# Substitutions in a nanobody against an ArsR family regulator

The target is an ArsR family transcriptional regulator from Phaeodactylibacter.

Target sequence: MHTWNTIKAVNTNKLDQAIDILETLQQPRSARILKYLKEHERGALLDLALCLRMATEELEQQLELLCQSRVISRHDDVYGCYYTLNAVRLKYAGKVARGLAAFYRE

Starting nanobody, numbered sequentially rather than by an antibody scheme: EVQLQASGGGLVQAGGSLRLSCAASRSDLRFLPMGWYRQAPGKQRELVASIGIYDPTNYPDSVKGRFAISRDNAENTVYLQMNSLKPEDTAVYYCNTINEKFEEFWGQGTQVTVSS

Predicted structure:
């Protein structure tokens, strides 16, 4: 059973977080990275570099932005660096976006 | 430097199968991703399969379900099994990898020709 508190009042901190996530998600390079991570639970840095054919500098910059927004998490192991998708963070942004859409339809 | 040798191409009738091999030296494929690309005359190189460090695979829709990539760590070799081949699969096939310095390494191409 889930508690719905998203409509009572917009918390400025929560709205700022959702806007940050949405701005990050609007970048085209982010969509390609996130699609890969949705399809593959663990995305090694070199796998992303090979598969997405993105310039190395662009890939690293975009991964850093996604990490800063906590949409993805960076991990290290014996095979190197890999990334995972933060589903909780994405569900949160989706809830805020749906609440805003419902408000504007009135 | 990583050295890759692609082999296994040939002439095959439509509906047939081929298995391509990409043997690596001067590197351990357990720690590197591998990709297979193809290039038909007058077209750009396109990805047809990749296998990542934790063995995730990726295929474009044009070959999904017909092509399968696999890794044999004991032989330091990656394979591309190509089934239900079509004339439009006719191309030169190349394997590649990328190292931690983001340097790309490509094998020599191997010709695949599918007759109708």
């Amino acid at each position: 059973m889930h508690t719905w508190n998203t409509i009572k009042a917009v918390n400025t901190n929560k709205l700022d977080q959702a806007i940050d996530i949405l701005e990050t998600l609007q970048q085209p390079r982010s969509a390609r990275i996130l699609k890969y991570l949705k399809e593959h639970e663990r995305g090694a840095l070199l796998d992303l570099a090979l598969c997405l054919r993105m310039a190395t500098e662009e890939l690293e910059q975009q991964l850093e932005l996604l990490c800063q927004s906590r949409v993805i998490s960076r991990h290290d192991d014996v095979y190197g660096c890999y990334y995972t998708l933060n589903a909780v963070r994405l569900k949160y942004a989706g809830k805020v976006a749906r609440g805003l859409a419902a408000f504007y339809r009135e | 430097e990583v050295q890759l040798q692609a082999s296994g191409g040939g002439l095959v009738q439509a509906g047939g199968s081929l298995r391509l091999s990409c043997a690596a030296s001067r590197s351990d494929l357990r720690f590197l991703p591998m990709g297979w690309y193809r290039q038909a005359p007058g077209k750009q190189r396109e990805l047809v399969a990749s296998i990542g460090i934790y063995d995730p695979t990726n295929y474009p829709d044009s070959v999904k379900g017909r092509f399968a990539i696999s890794r044999d760590n004991a032989e330091n070799t990656v394979y591309l099994q190509m089934n239900s081949l079509k004339p439009e699969d006719t191309a030169v096939y190349y394997c590649n990898t990328i190292n931690e310095k983001f340097e790309e390494f490509w094998g020599q191409g191997t010709q695949v020709t599918v007759s109708s």

Every structure and binding outcome here is a computed prediction, with no measurement behind it.

## 1. Positions 102 and 104

The first variant changes the binder's phenylalanine 102 to valine and glutamate 104 to asparagine, both in the CDR3 loop. Phe102 rests against target Leu45, Ala49 and Thr56, while Glu104 forms a salt bridge with target Arg53.

I'd call this pair a loser for predicted binding, so the starting design remains the reference, the best design so far. No reliable bound structure emerges, but giving up both a ring and a charge pair may explain the loss.

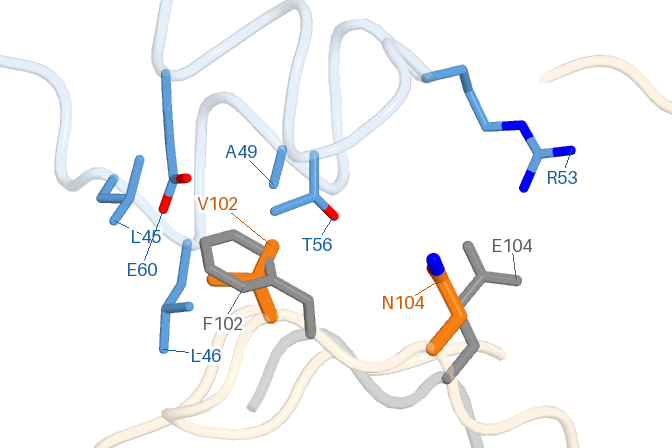
Phenylalanine 102 to valine and glutamate 104 to asparagine near target Ala49, Arg53 and Thr56, with old side chains gray, new ones orange and target residues blue. Throughout, dashed lines are the polar contacts of just the one model drawn; the text follows the consensus of the predictions, so the two can differ.

## 2. Positions 34 and 100

Next come methionine 34 to valine in CDR1 and glutamate 100 to tyrosine in CDR3. The original residues only graze target Leu50 and Leu46, respectively.

Were the binder to take on both, predicted binding would be about the same, so the reference stays. Val34 remains peripheral, while Tyr100 lies against target Leu46 and hydrogen-bonds to the backbone of target Tyr79. These added contacts bring no evident benefit.

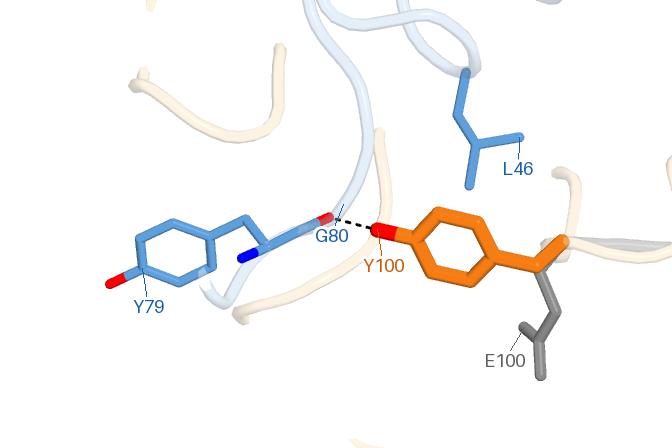
Glutamate 100 to tyrosine, with target Leu46, Tyr79 and Gly80.

## 3. Positions 97 and 102

In CDR3, this variant changes threonine 97 to valine and phenylalanine 102 to lysine. Thr97 brushes target Leu50, and Phe102 covers target Leu45, Ala49 and Thr56.

With these substitutions, the binder's modelled hold loosens sharply. Its placement is uncertain, though a charged lysine may be a poor match for that largely nonpolar patch.

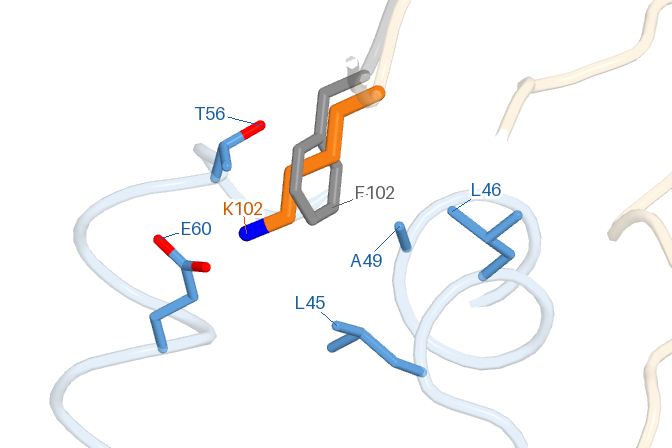
Phenylalanine 102 to lysine, overlaid on the reference pose beside target Leu45, Ala49 and Thr56.

## 4. Positions 32 and 33

CDR1 receives leucine 32 to tryptophan and proline 33 to tryptophan. Leu32 just reaches target Leu46, whereas Pro33 nestles against target Leu46, Asp47 and Leu50.

Set against the target, this variant shows a loss in predicted affinity. The new contacts cannot be assigned reliably, but two bulky rings may crowd a surface that compact proline fits.

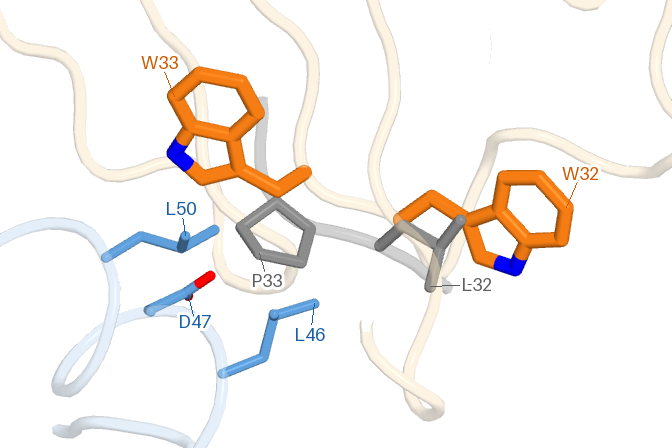
Leucine 32 and proline 33 to tryptophan, with target Leu46, Asp47 and Leu50.

## 5. Positions 50 and 58

In CDR2, the substitutions are serine 50 to threonine and asparagine 58 to aspartate. Ser50 lightly touches target Leu50 and Cys51, and Asn58 skirts target Glu39 and His40.

I'd call this pair a winner for predicted binding, and it becomes the reference. Thr50 keeps the same light contacts, while Asp58 leans on target His40 and hydrogen-bonds to it. That bond plausibly outweighs repulsion from target Glu39 nearby, although neither substitution is tested alone.

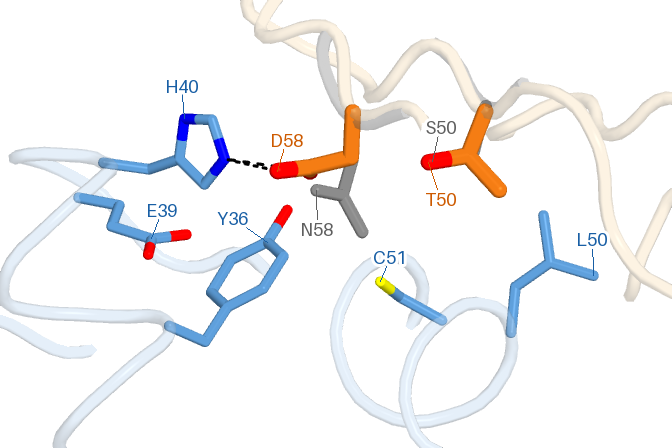
Asparagine 58 to aspartate and serine 50 to threonine, with target Glu39, His40, Leu50 and Cys51.

## 6. Positions 32 and 57

This variant combines leucine 32 to glutamine in CDR1 with threonine 57 to valine in CDR2. The old side chains scarcely reach target Leu46 and His40, respectively.

Were the binder to adopt them, the expected result would be little change in binding, and neither is kept. Gln32 finds no steady partner and Val57 still only grazes target His40, suggesting that little is at stake in either swap.

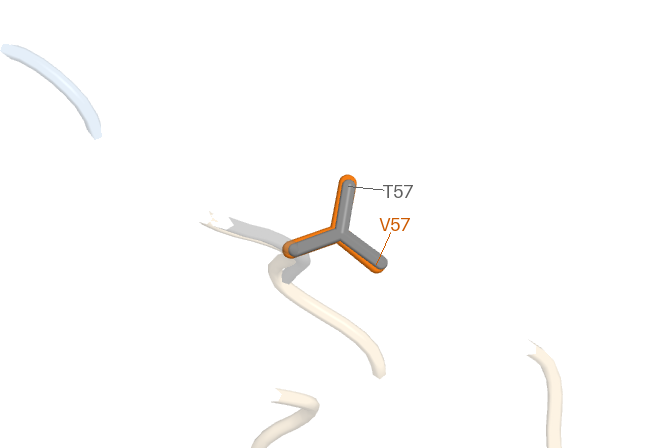
Threonine 57 to valine, with no target residue close enough to draw.

## 7. Positions 34 and 53

Methionine 34 to valine returns, alongside isoleucine 53 to tyrosine in CDR2. Met34 brushes target Leu50. Ile53 sits against target Ala44, Asp47 and Tyr79, and its backbone hydrogen-bonds to that aspartate.

With this pair, the predicted hold loosens greatly. Tyr53 keeps the backbone bond and the contact with target Tyr79 but loses the other packing, while Val34 stays marginal. Binder Thr50 and Asp58 gain packing against target Leu50 and Cys51, respectively. Since Val34 appears tolerated in variant 2, losing isoleucine's fit is the likelier cause.

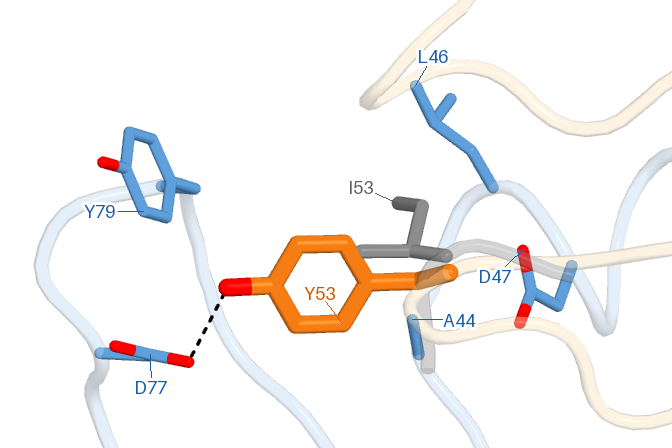
Isoleucine 53 to tyrosine, with target Ala44, Asp47 and Tyr79.

## 8. Positions 53, 54 and 98

Here the substitutions are isoleucine 53 to asparagine and tyrosine 54 to phenylalanine in CDR2, plus isoleucine 98 to methionine in CDR3. Ile53 meets target Ala44, Asp47 and Tyr79. Tyr54 lies against target Arg42, Ala44, Tyr79 and Tyr82 and hydrogen-bonds to target Asp77, while Ile98 covers target Leu46 and Leu50.

Assessed against the target, the variant shows a large loss in computed affinity, with no dependable bound arrangement. Losing the tyrosine hydroxyl or either isoleucine's packing could contribute.

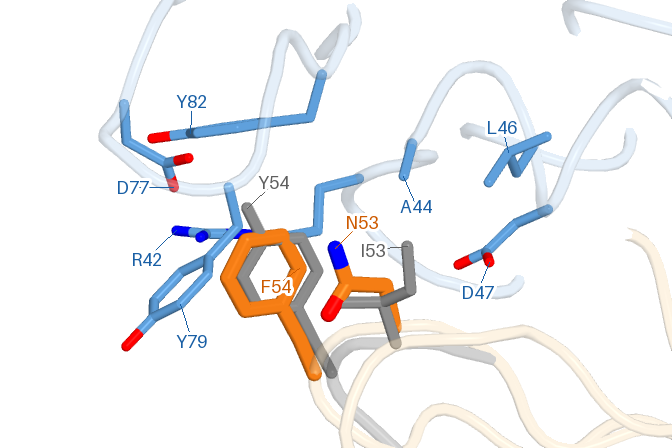
Tyrosine 54 to phenylalanine and isoleucine 53 to asparagine, with target Ala44, Asp47, Asp77 and Tyr79.

## 9. Positions 33, 54 and 97

Each CDR changes: proline 33 to serine, tyrosine 54 to tryptophan and threonine 97 to serine. Pro33 contacts target Leu46, Asp47 and Leu50, Tyr54 bonds to target Asp77, and Thr97 grazes target Leu50.

I'd call this trio a heavy loser for predicted binding. Its contacts are uncertain, but serine offers less nonpolar surface than proline, and tryptophan may not fit the tyrosine's site.

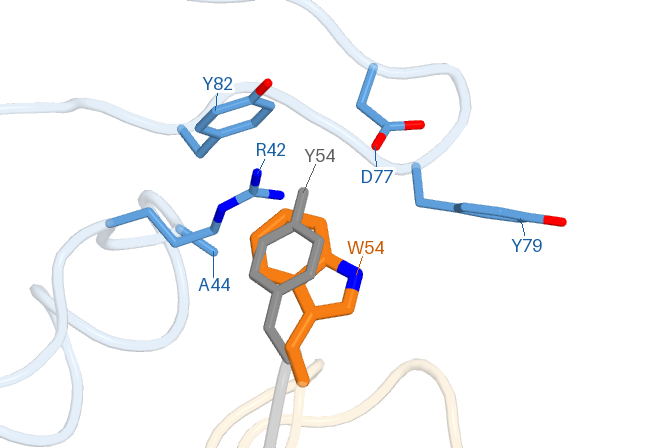
Tyrosine 54 to tryptophan, with target Arg42, Asp77, Tyr79 and Tyr82.

## 10. Positions 33 and 50

Proline 33 to asparagine comes with a reversion, threonine 50 to serine. Pro33 sits on the target helix bearing Leu46, Asp47 and Leu50, which binder Thr50 only skims.

Were the binder to take on both, the result would be a large predicted loss of binding, with no trustworthy pose. Every replacement of Pro33 so far accompanies a loss, suggesting that its ring supplies useful packing or loop rigidity.

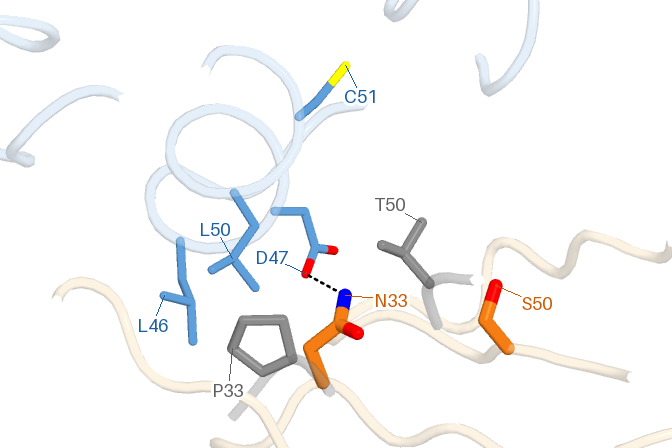
Proline 33 to asparagine and threonine 50 to serine, with target Leu46, Asp47, Leu50 and Cys51.

## 11. Positions 35 and 52

This variant changes glycine 35 to phenylalanine in CDR1 and glycine 52 to lysine in CDR2. The glycines lie just within reach of target Leu50 and Asp47, respectively.

With these side chains added, the modelled grip weakens severely. The binder cannot be placed with confidence, perhaps because one or both sites lack room for a large residue.

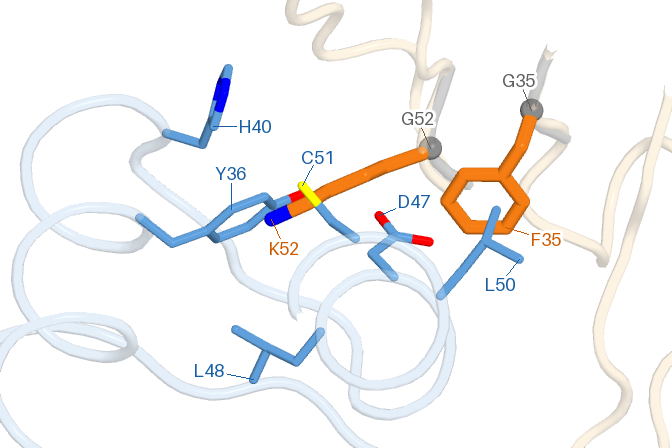
Glycine 35 to phenylalanine and glycine 52 to lysine, overlaid on the reference pose near target His40, Asp47 and Leu50.

## 12. Positions 30 and 58

Arginine 30 to isoleucine in CDR1 accompanies aspartate 58 to tyrosine in CDR2. Arg30 brushes target Tyr79, and Asp58 hydrogen-bonds to target His40.

Judged against the target, this variant suffers a large drop in predicted affinity. No clear pose shows why, though disrupting the aspartate–histidine pairing may cost more than relieving the repulsion from target Glu39 gains.

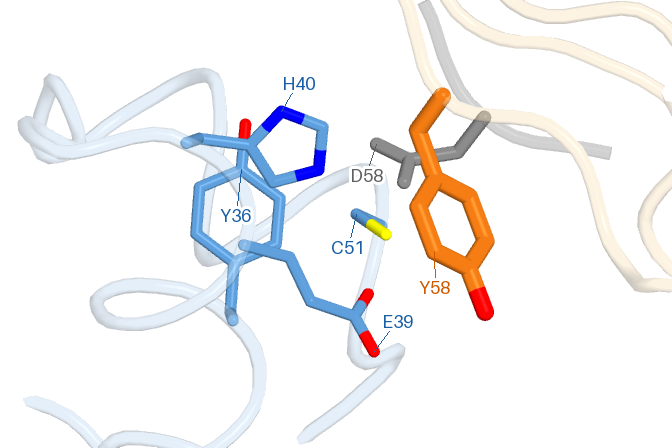
Aspartate 58 to tyrosine, with target Tyr36, Glu39, His40 and Cys51.

## 13. Positions 31 and 98

The substitutions are phenylalanine 31 to isoleucine in CDR1 and isoleucine 98 to phenylalanine in CDR3. Phe31 rests on target Tyr79, and Ile98 on target Leu46 and Leu50.

I'd call this exchange a loser for predicted binding, by a wide margin. The new contacts are unresolved, but both positions remain hydrophobic, so shape probably matters at one or both.

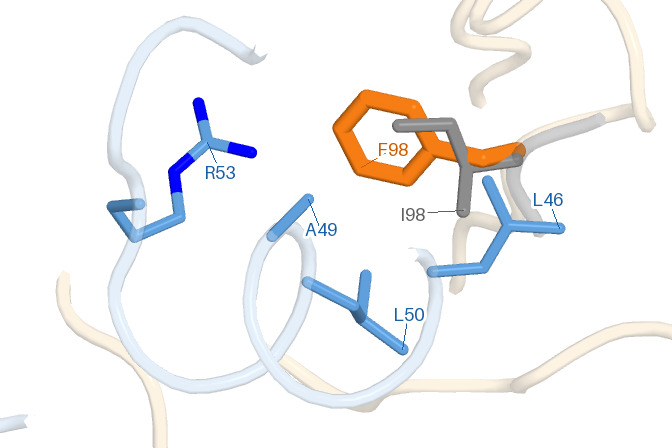
Isoleucine 98 to phenylalanine, with target Leu46, Ala49, Leu50 and Arg53.

## 14. Positions 32 and 100

Next are leucine 32 to tyrosine in CDR1 and glutamate 100 to serine in CDR3. Both old residues make only glancing contact with target Leu46.

Were the binder to adopt this pair, predicted binding would improve, so it becomes the reference. Tyr32 settles against target Leu46, and Ser100 meets target Thr56 with backbone hydrogen bonds. Binder Ile98 gains target Ala49, while binder Phe102 trades target Leu45 and Thr56 for Leu50 and Arg53. The tyrosine may cover the leucine better, and the small serine may let CDR3 reseat.

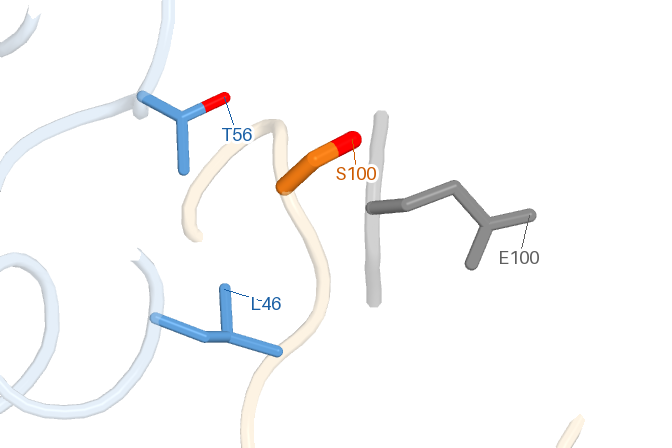
Glutamate 100 to serine, with target Leu46 and Thr56.

## 15. Positions 31 and 102

This variant pairs phenylalanine 31 to tyrosine with phenylalanine 102 to asparagine. Phe31 contacts target Tyr79, and Phe102 now lies along target Ala49, Leu50, Arg53 and Met54.

With both substitutions, the computed hold loosens. Tyr31 keeps its partner, while Asn102 meets target Ala55 and Thr56, bonding to the latter's backbone. Framework Tyr37 gains a hydrogen bond to target Arg53, but binder Ile53 and Tyr54 lose target Ala44, and binder Ile98 loses target Ala49. These mixed changes do not clearly explain the loss.

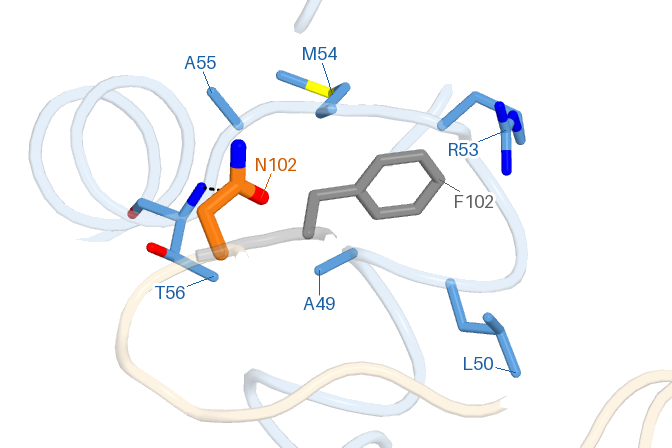
Phenylalanine 102 to asparagine, with target Ala49, Arg53, Ala55 and Thr56.

## 16. Positions 52, 56 and 102

Phenylalanine 102 to asparagine returns, with glycine 52 to serine and proline 56 to alanine in CDR2. Phe102 again starts against target Ala49, Leu50, Arg53 and Met54. Gly52 grazes target Asp47, and Pro56 rests on target His40.

Set against the target, this variant gains predicted affinity and becomes the reference. Ser52 fits against target Asp47, Ala56 retains target His40, and Asn102 repeats its contacts from variant 15. Binder Asp58 gains target Cys51, though the packing against target Ala44 and Ser100's backbone-to-backbone bond disappear. Since Asn102 appears in both a loss and a gain, its companions probably make the difference, perhaps through Ser52 filling a small gap.

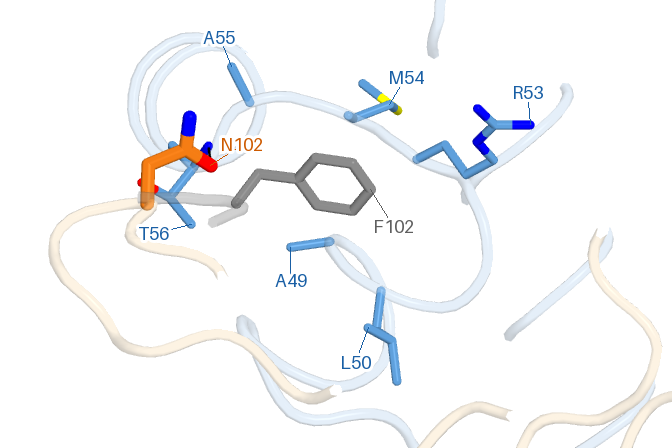
Phenylalanine 102 to asparagine, with target Leu50, Met54, Ala55 and Thr56.

## 17. Positions 56 and 102

Here the substitutions are alanine 56 to glutamine and asparagine 102 to tyrosine. Ala56 touches target His40, and Asn102 engages target Ala55 and Thr56.

Were the binder to take these on, the expected result would be weaker binding, so the reference stands. Gln56 adds hydrogen bonds to the backbone of target Glu41 and Arg42. Tyr102 spreads across target Leu45, Leu46, Ala49, Thr56 and Glu60, bonding to that glutamate. Binder Glu104 regains its salt bridge, while binder Asp58 loses target Cys51. The richer contacts do not explain the outcome.

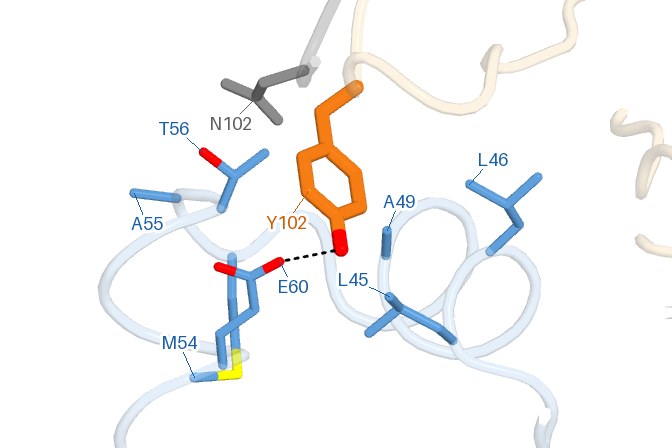
Asparagine 102 to tyrosine, with target Leu45, Ala49, Thr56 and Glu60.

## What the predictions favor

The best design is variant 16, which also carries the substitutions from variants 5 and 14. Its predicted binding is far better than the starting design's, with moderate confidence in the modelled interface.

Final sequence: EVQLQASGGGLVQAGGSLRLSCAASRSDLRFYPMGWYRQAPGKQRELVATISIYDATDYPDSVKGRFAISRDNAENTVYLQMNSLKPEDTAVYYCNTINSKNEEFWGQGTQVTVSS

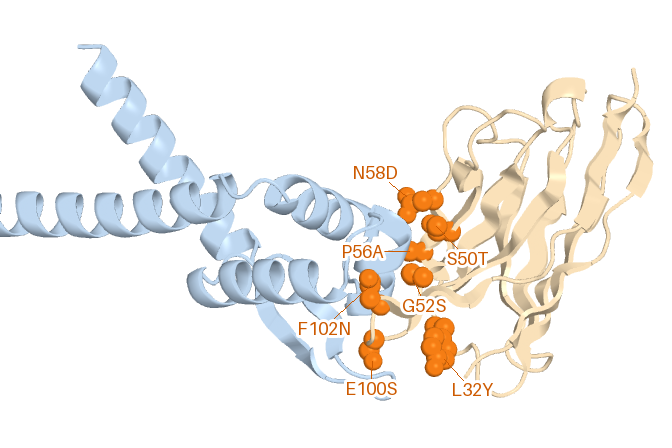
The final complex, with the target pale blue, the binder pale orange and side chains that differ from the start as orange spheres.

The predictions favor nonpolar cover for target Leu46 and Leu50, supplied by binder Tyr32, compact Pro33 and branched Ile98. Binder Phe31, Ile53 and Tyr54 gather around target Tyr79, with hydrogen bonds from Ile53's backbone to target Asp47 and from Tyr54 to target Asp77.

Around this center, they favor small or polar binder residues: Ser52 at target Asp47, Ala56 and Asp58 at target His40, and Ser100 and Asn102 at target Thr56.

They disfavor replacing binder Pro33, Ile53, Tyr54 or Ile98, adding bulk at positions 35 and 52, and placing lysine at 102. Because the substitutions come in groups, each preference is an inference. Extra contacts alone do not ensure better predicted binding, and the gains come from keeping the central residues while adjusting their neighbors.